# Fitting a minibinder to a plant chitinase

How can a small helical protein cover a patch of aromatic and aliphatic side chains while accommodating the charged and polar groups among them? This site, on a chitinase from a flowering plant, poses that problem to an 88-residue minibinder.

Target sequence: MTNGFKTLGGNYNYGQADKAIGKDLIANLDLVATDPVVSFRTTIWFWMTPQGNKPSSHDVITGRWSPSAADTSAGRVPGYGVITNIINGGLECGHGQDDRVASRIEFYRRYSQILGVSPGDNLDCYNQRPFA

Starting binder: ESALEELKRRFTRFLERNGHAALIDQVSQVLEELRRRARRRDPADLEEDVFSLLIVLARIQGRSDDDESIEELAELLEEVFVVLAEDR

Modelled complex:
Amino acid sequence: MTNGFKTLGGNYNYGQADKAIGKDLIANLDLVATDPVVSFRTTIWFWMTPQGNKPSSHDVITGRWSPSAADTSAGRVPGYGVITNIINGGLECGHGQDDRVASRIEFYRRYSQILGVSPGDNLDCYNQRPFA
Amino acid sequence: ESALEELKRRFTRFLERNGHAALIDQVSQVLEELRRRARRRDPADLEEDVFSLLIVLARIQGRSDDDESIEELAELLEEVFVVLAEDR
């Protein structure tokens, strides 16, 4: 799920991440693949930053995202599930039950339980269409 | 003493400043669970676990639009990832 750096593939998203974290990621694609700090910072930037028609994952989990009509039509609703869709939906969402998705939900539930908070609703993306 | 114990103290200060002192022991428990999981050597799983922790902590912070608090949380979690990824 969180290997979004590999899915960025030297596209527009690398250029946006480059601006945010002060690294020349377009010129140094190996840096994303080989430096765990750069890798993690780029993931955090992506989590905080809306991309096209994708909201930021932060806006989703803090309750600040309102689905568009297109989102509603696609089954994309607020919750942990649409965050999976934002990050890796093309591979993991919209295919029905998915073991990787279920495993990540299990960890999310576990941490929510330890920290004493509800995990919320809409935890999977099994029937959500991926973002474009 | 250890890098993880230092991170726990930094999390304690963060939680106190943000009004969540009641979660100190629970956050420490999550960090120990992350440490145990990291020893199984799968960096992709560790990144996902740390990201899941970020999500839960952001939910707890809730309405915090305070860029300073979010940036501090991200820095703490980056260091968690680095420490635990470098551990093995």

All structures and binding outcomes here are computer predictions, not measurements. Each trial changes the binder and is compared with the parent sequence, the best design up to that point.

## Trial 1: F81->S

Problem: What does serine do in place of this helix 4 phenylalanine?

Solution: The change is predicted to diminish binding. The ring lies against target P36 and F40, whereas serine only grazes F40. Contacts appear elsewhere but apparently cannot replace this nonpolar cover, so F81 stays.

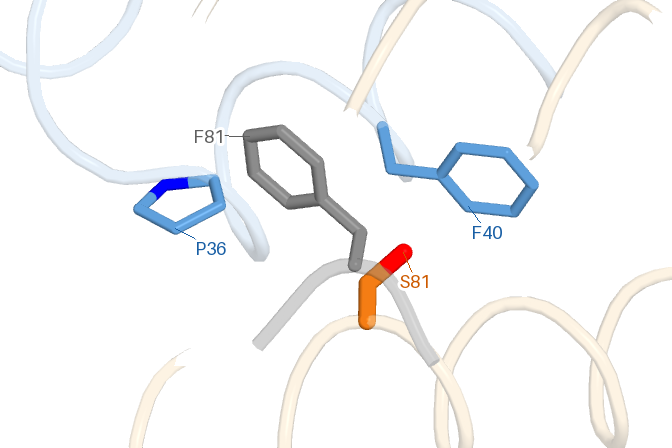
F81->S beside target P36 and F40, with the old side chain gray, the new one orange and target residues blue. These views use one predicted model apiece and draw its polar contacts as dashes; the discussion ignores those that don't recur across predictions.

## Trial 2: L34->V

Problem: How does a shorter branched residue fare in helix 2?

Solution: Predicted binding is about the same. Valine reaches target Y111 as leucine does, suggesting that either size serves. L34 is retained.

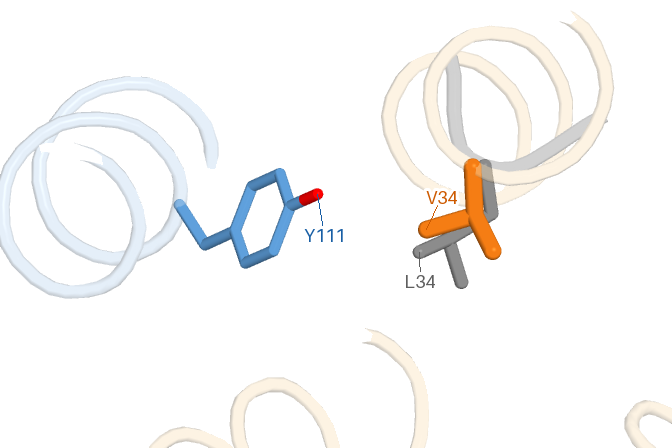
L34->V beside target Y111.

## Trial 3: S52->A and I55->F

Problem: What follows from removing a hydroxyl and adding a ring in helix 3?

Solution: The pair is predicted to boost binding and enters the parent sequence. A52 keeps serine's contact with target Y111 and adds F107. F55 keeps isoleucine's partners, target I61, Y80 and Y108, and adds W47, S57 and I83. Binder D49 also gains a hydrogen bond to target Y111. Better nonpolar fit may explain the gain, but neither change is isolated.

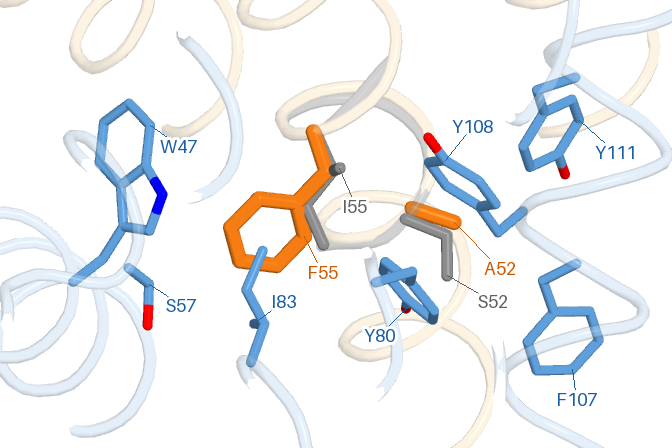
S52->A and I55->F among target W47, Y80, F107, Y108 and Y111.

## Trial 4: V30->L and V50->L

Problem: What happens when valines in helices 2 and 3 grow?

Solution: Computed binding hardly moves, and both valines stay. L30 holds target Y111 but loses I114 and L115, while L50 meets target F40 as before. New helix 4 contacts may offset losses along helix 2.

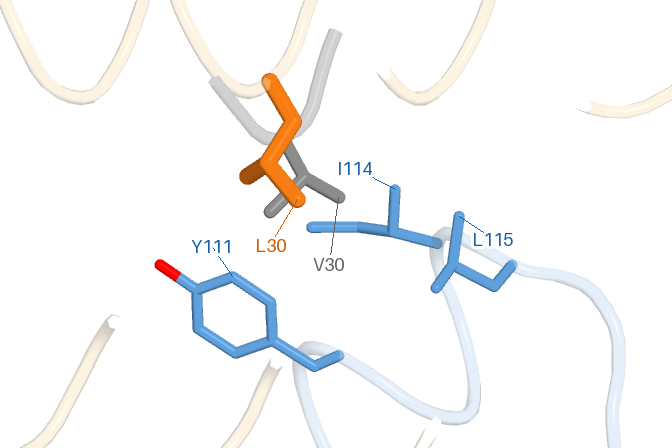
V30->L near target Y111, I114 and L115.

## Trial 5: Q26->N

Problem: Does the length of this helix 2 amide matter?

Solution: The prediction is essentially level. Glutamine rests against target I114 and L115; asparagine keeps L115 and hydrogen-bonds to the I114 backbone, seemingly an even trade. Q26 remains.

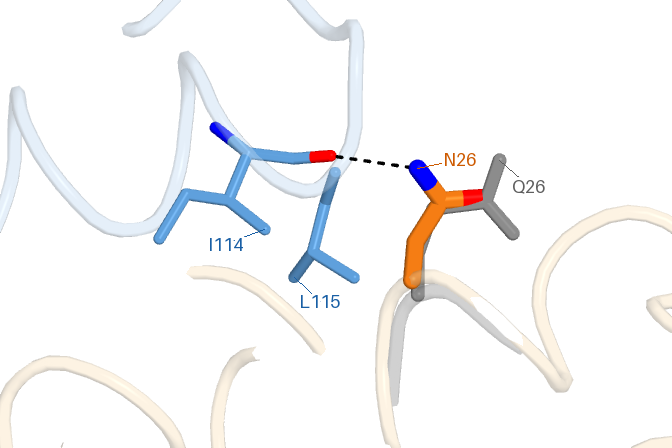
Q26->N beside target I114 and L115.

## Trial 6: L54->F and A58->H

Problem: How does helix 3 respond to rings a turn apart?

Solution: This variant is expected to be a weaker binder and is dropped. F54 adds target I44 to leucine's W47 contact. The new histidine gives up alanine's contact with target W47 for target H58 and I61. The hydrogen bond from binder D49 to target Y111 disappears, so added bulk may shift the helix, though either change could be responsible.

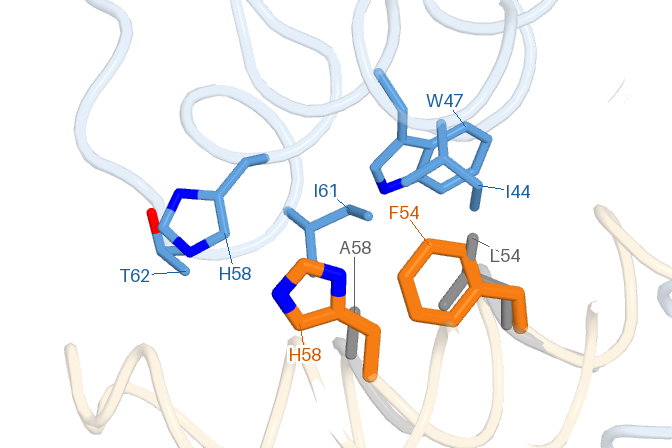
L54->F and A58->H near target I44, W47, H58 and I61.

## Trial 7: L53->Y

Problem: What does tyrosine do at this helix 3 position?

Solution: It is computed to be unfavorable, so L53 stays. Leucine only brushes target Y111 and L115, while tyrosine settles against L115. The contacts do not explain the decline.

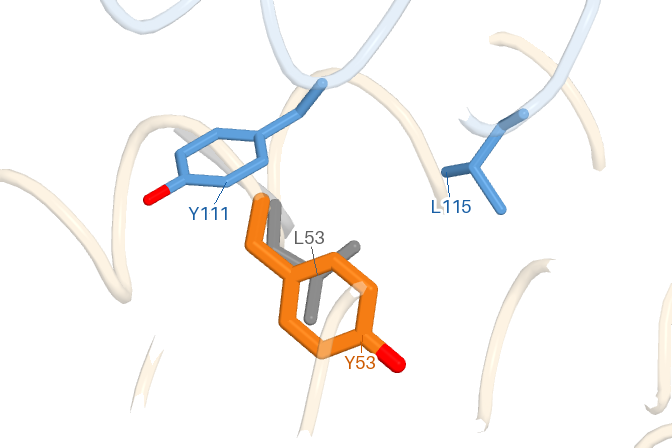
L53->Y near target Y111 and L115.

## Trial 8: D49->S

Problem: What if this helix 3 acid becomes small and neutral?

Solution: Serine comes out ahead in the prediction and joins the parent sequence. Aspartate touches target F107 and hydrogen-bonds to Y111; serine nestles against both rings without that bond. Binder E48 trades its salt bridge with target R104 for a hydrogen bond to S103. Removing a charge beside aromatic rings plausibly lowers the cost of shedding water.

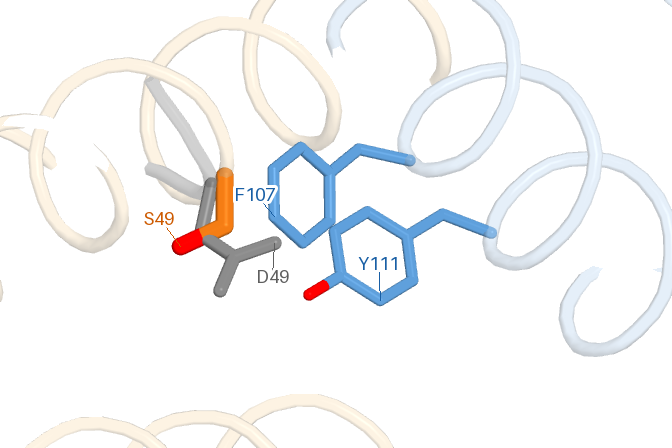
D49->S beside target F107 and Y111.

## Trial 9: R63->P

Problem: How does proline fare in the loop after helix 3?

Solution: Predicted binding is little changed, and R63 stays. Arginine touches target R64 and hydrogen-bonds to the G63 backbone. Proline touches target T62 instead and preserves the binder's backbone hydrogen bond to R64, so the arginine side chain seems dispensable.

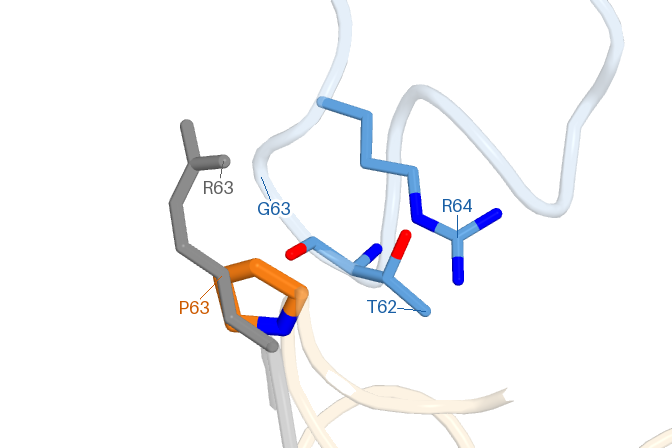
R63->P near target T62, G63 and R64.

## Trial 10: L53->W and L54->T

Problem: What happens when one helix 3 leucine grows and its neighbor shrinks?

Solution: The pair falls far behind in the prediction and is discarded. W53 and T54 keep the leucines' respective partners, target Y111 and W47. However, binder L34 loses target Y111 and binder F51 loses target F40, hinting at disturbed packing. Trial 7 casts suspicion on a ring at 53, but threonine may contribute.

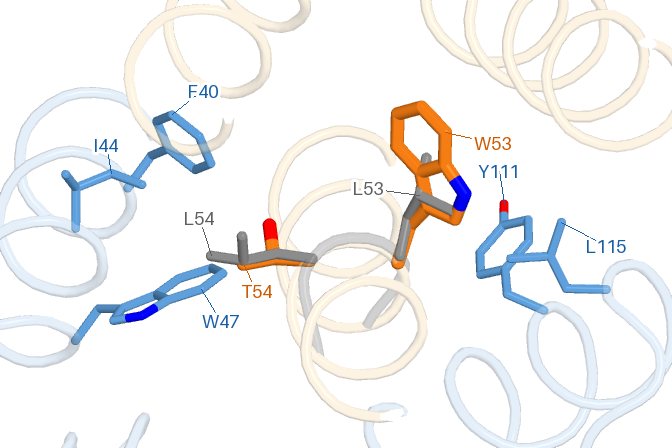
L53->W and L54->T near target F40, I44, W47 and Y111.

## Trial 11: A52->F and V82->M

Problem: How do larger nonpolar residues in helices 3 and 4 fare?

Solution: A much weaker binder is expected, and neither change is kept. In the parent sequence, A52 sits among target F107, Y108 and Y111, and V82 touches target V37. The variant cannot be placed reliably, so its contacts are unknown.

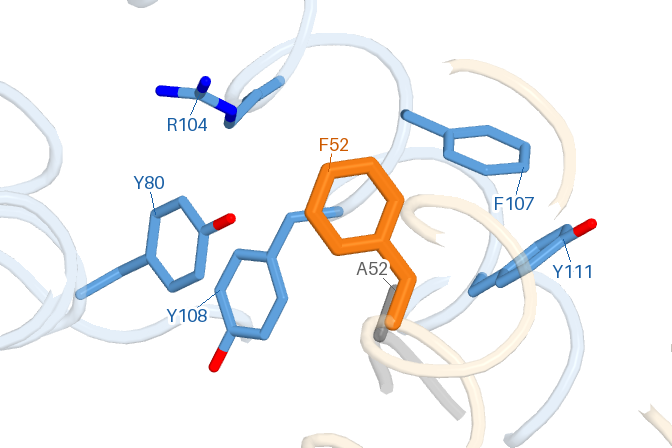
A52->F near target F107, Y108 and Y111.

## Trial 12: A52->F and I60->W

Problem: What if that phenylalanine is paired with tryptophan late in helix 3?

Solution: The combination is computed to be highly unfavorable and is set aside. I60 normally meets target L115 and V117, but again no trustworthy arrangement emerges. The shared A52->F suggests that a ring overfills alanine's space, although it is never tested alone.

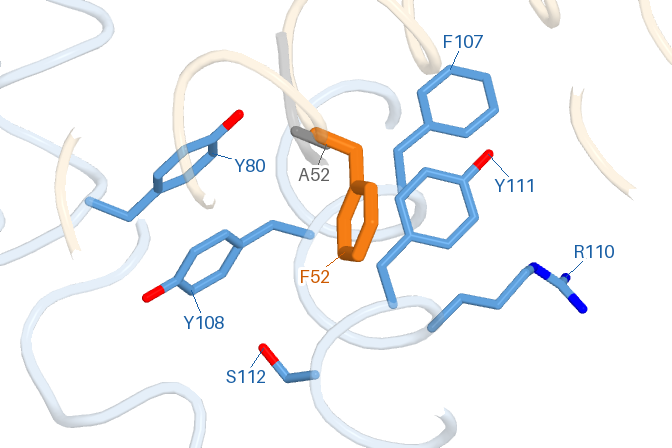
A52->F laid onto the earlier design's pose, near target F107, Y108 and Y111.

## Trial 13: L23->E and E33->A

Problem: What follows from adding one acid and removing another in helix 2?

Solution: The changes are predicted to diminish binding sharply and are not adopted. Either residue at 23 only skims target L115. Alanine loses E33's salt bridge to target R110 and finds no stable partner, while binder Q29 and L34 lose target I114 and Y111. The bridge may steady this helix, though E23 could also be costly.

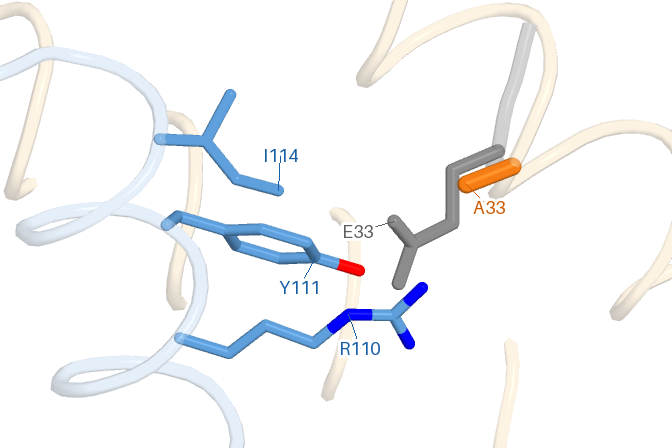
E33->A near target R110, Y111 and I114.

## Trial 14: F55->L

Problem: Does this helix 3 position need a ring?

Solution: Leucine ties with phenylalanine in the prediction. It keeps target I61, Y80, I83 and Y108 but loses W47, S57 and I87, while binder F51 picks up target W47. The ring appears optional, though F55 is carried forward.

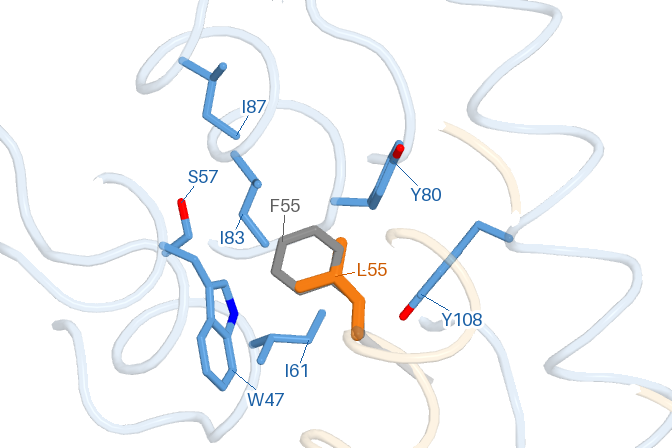
F55->L among target W47, I61, Y80, I83 and Y108.

## Trial 15: E33->T and V50->M

Problem: How do threonine in helix 2 and methionine in helix 3 fare together?

Solution: They come out far behind in the prediction, leaving the parent sequence unchanged. M50 keeps valine's contact with target F40, but T33 loses the salt bridge to target R110, and helix 2 again sheds contacts. The echo of trial 13 points toward E33 without isolating it.

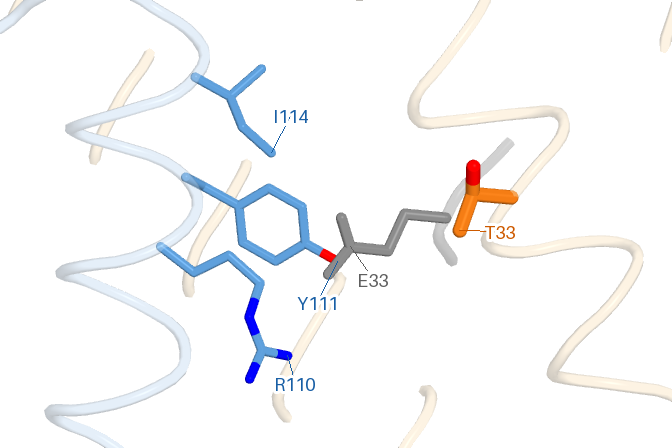
E33->T near target R110, Y111 and I114.

## Trial 16: E71->I

Problem: What does a nonpolar residue do in place of this helix 4 acid?

Solution: The change is computed to be neutral and is not kept. Contact moves from target Y12 to Y14, outside the main patch, where neither side chain seems decisive.

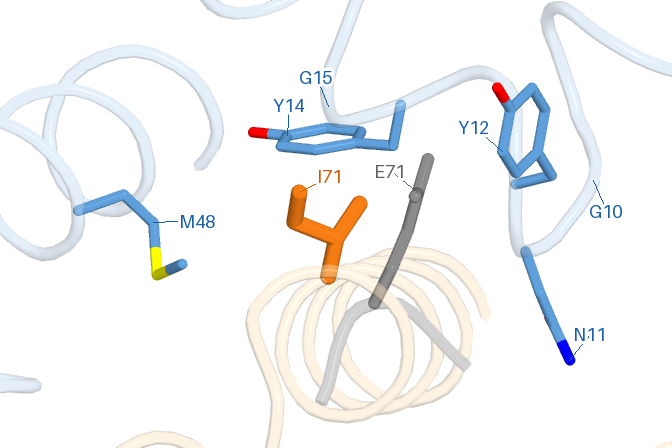
E71->I near target Y12 and Y14.

## Trial 17: S49->F

Problem: What happens when this helix 3 serine becomes aromatic?

Solution: Phenylalanine is predicted to diminish binding greatly, so S49 stays. The ring keeps target F107 but loses Y111, and binder A52 loses target Y108. Its bulk probably keeps the helix from seating closely.

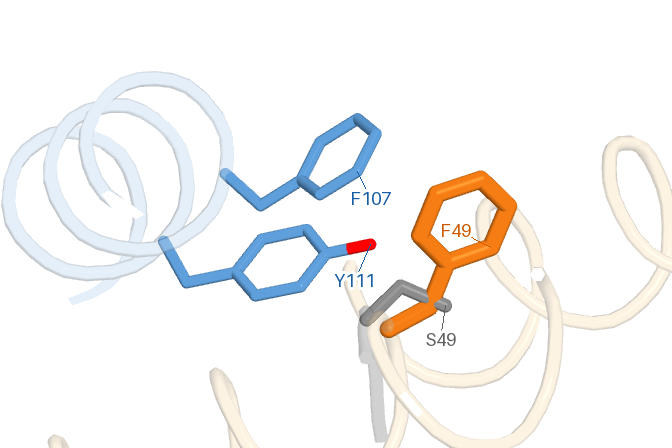
S49->F beside target F107 and Y111.

## Trial 18: L54->H and F55->T

Problem: How do adjacent polar residues fare in helix 3?

Solution: The variant is expected to be a stronger binder and becomes the parent sequence. H54 retains leucine's contact with target W47 and adds I44. T55 loses phenylalanine's reach to target S57, I83 and I87, but keeps W47, I61, Y80 and Y108 and gains a hydrogen bond to W47. Satisfying that tryptophan's polar group may repay the lost bulk, though credit belongs to the pair.

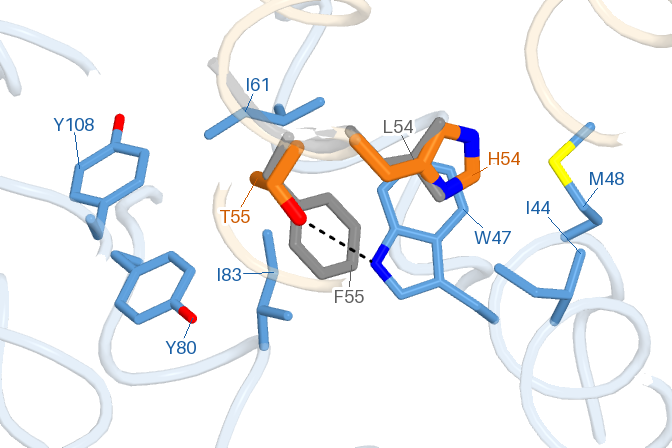
L54->H and F55->T among target I44, W47, I61, Y80 and Y108.

## Trial 19: R59->K

Problem: Does the choice of basic residue matter late in helix 3?

Solution: Predicted binding holds steady, and R59 stays. Both residues lie along target I61 and hydrogen-bond to the S118 backbone. Lysine also bonds to the P119 backbone, without evident benefit.

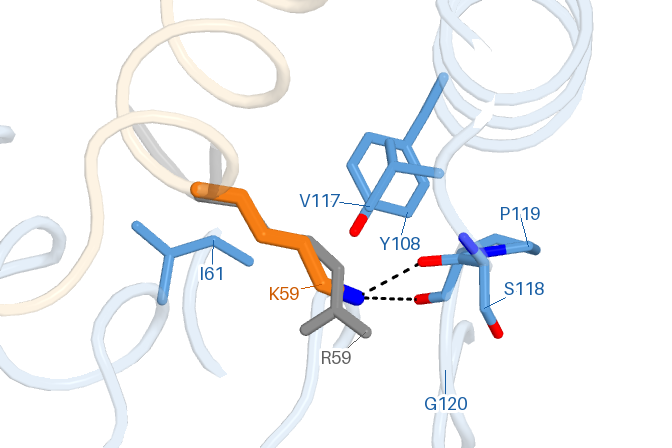
R59->K near target I61, S118 and P119.

## What does this target want from a binder?

The best design comes from trial 18 and carries D49->S, S52->A, L54->H and I55->T relative to the start. It is expected to be a much stronger binder, and its interface is modelled with confidence.

Final binder: ESALEELKRRFTRFLERNGHAALIDQVSQVLEELRRRARRRDPADLEESVFALHTVLARIQGRSDDDESIEELAELLEEVFVVLAEDR

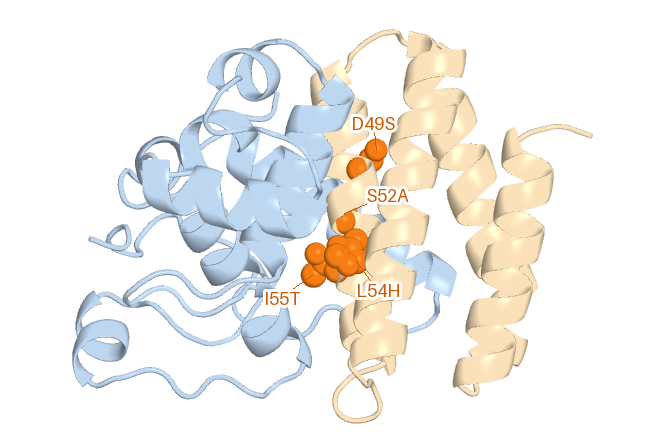
The final complex, with the target pale blue, the binder pale orange and side chains that differ from the start as orange spheres.

The predictions favor a closely seated helix 3, with small, uncharged residues at binder positions 49 and 52 facing target F107 and Y111. Around target W47, they favor H54 together with T55, combining packing with a hydrogen bond. Binder V56 and I60, never varied alone, supply aliphatic contacts around target L115.

On the flanks, they favor F81 over serine against target P36 and F40, and probably an acid at binder position 33 opposite target R110. Binder positions 26, 34, 59, 63 and 71 tolerate the alternatives tried.

They disfavor rings at binder positions 49 and 53, probably at 52, and the F54 and H58 combination. On this aromatic surface, modelled binding seems to depend more on close fit and well-placed polar groups than on bulk.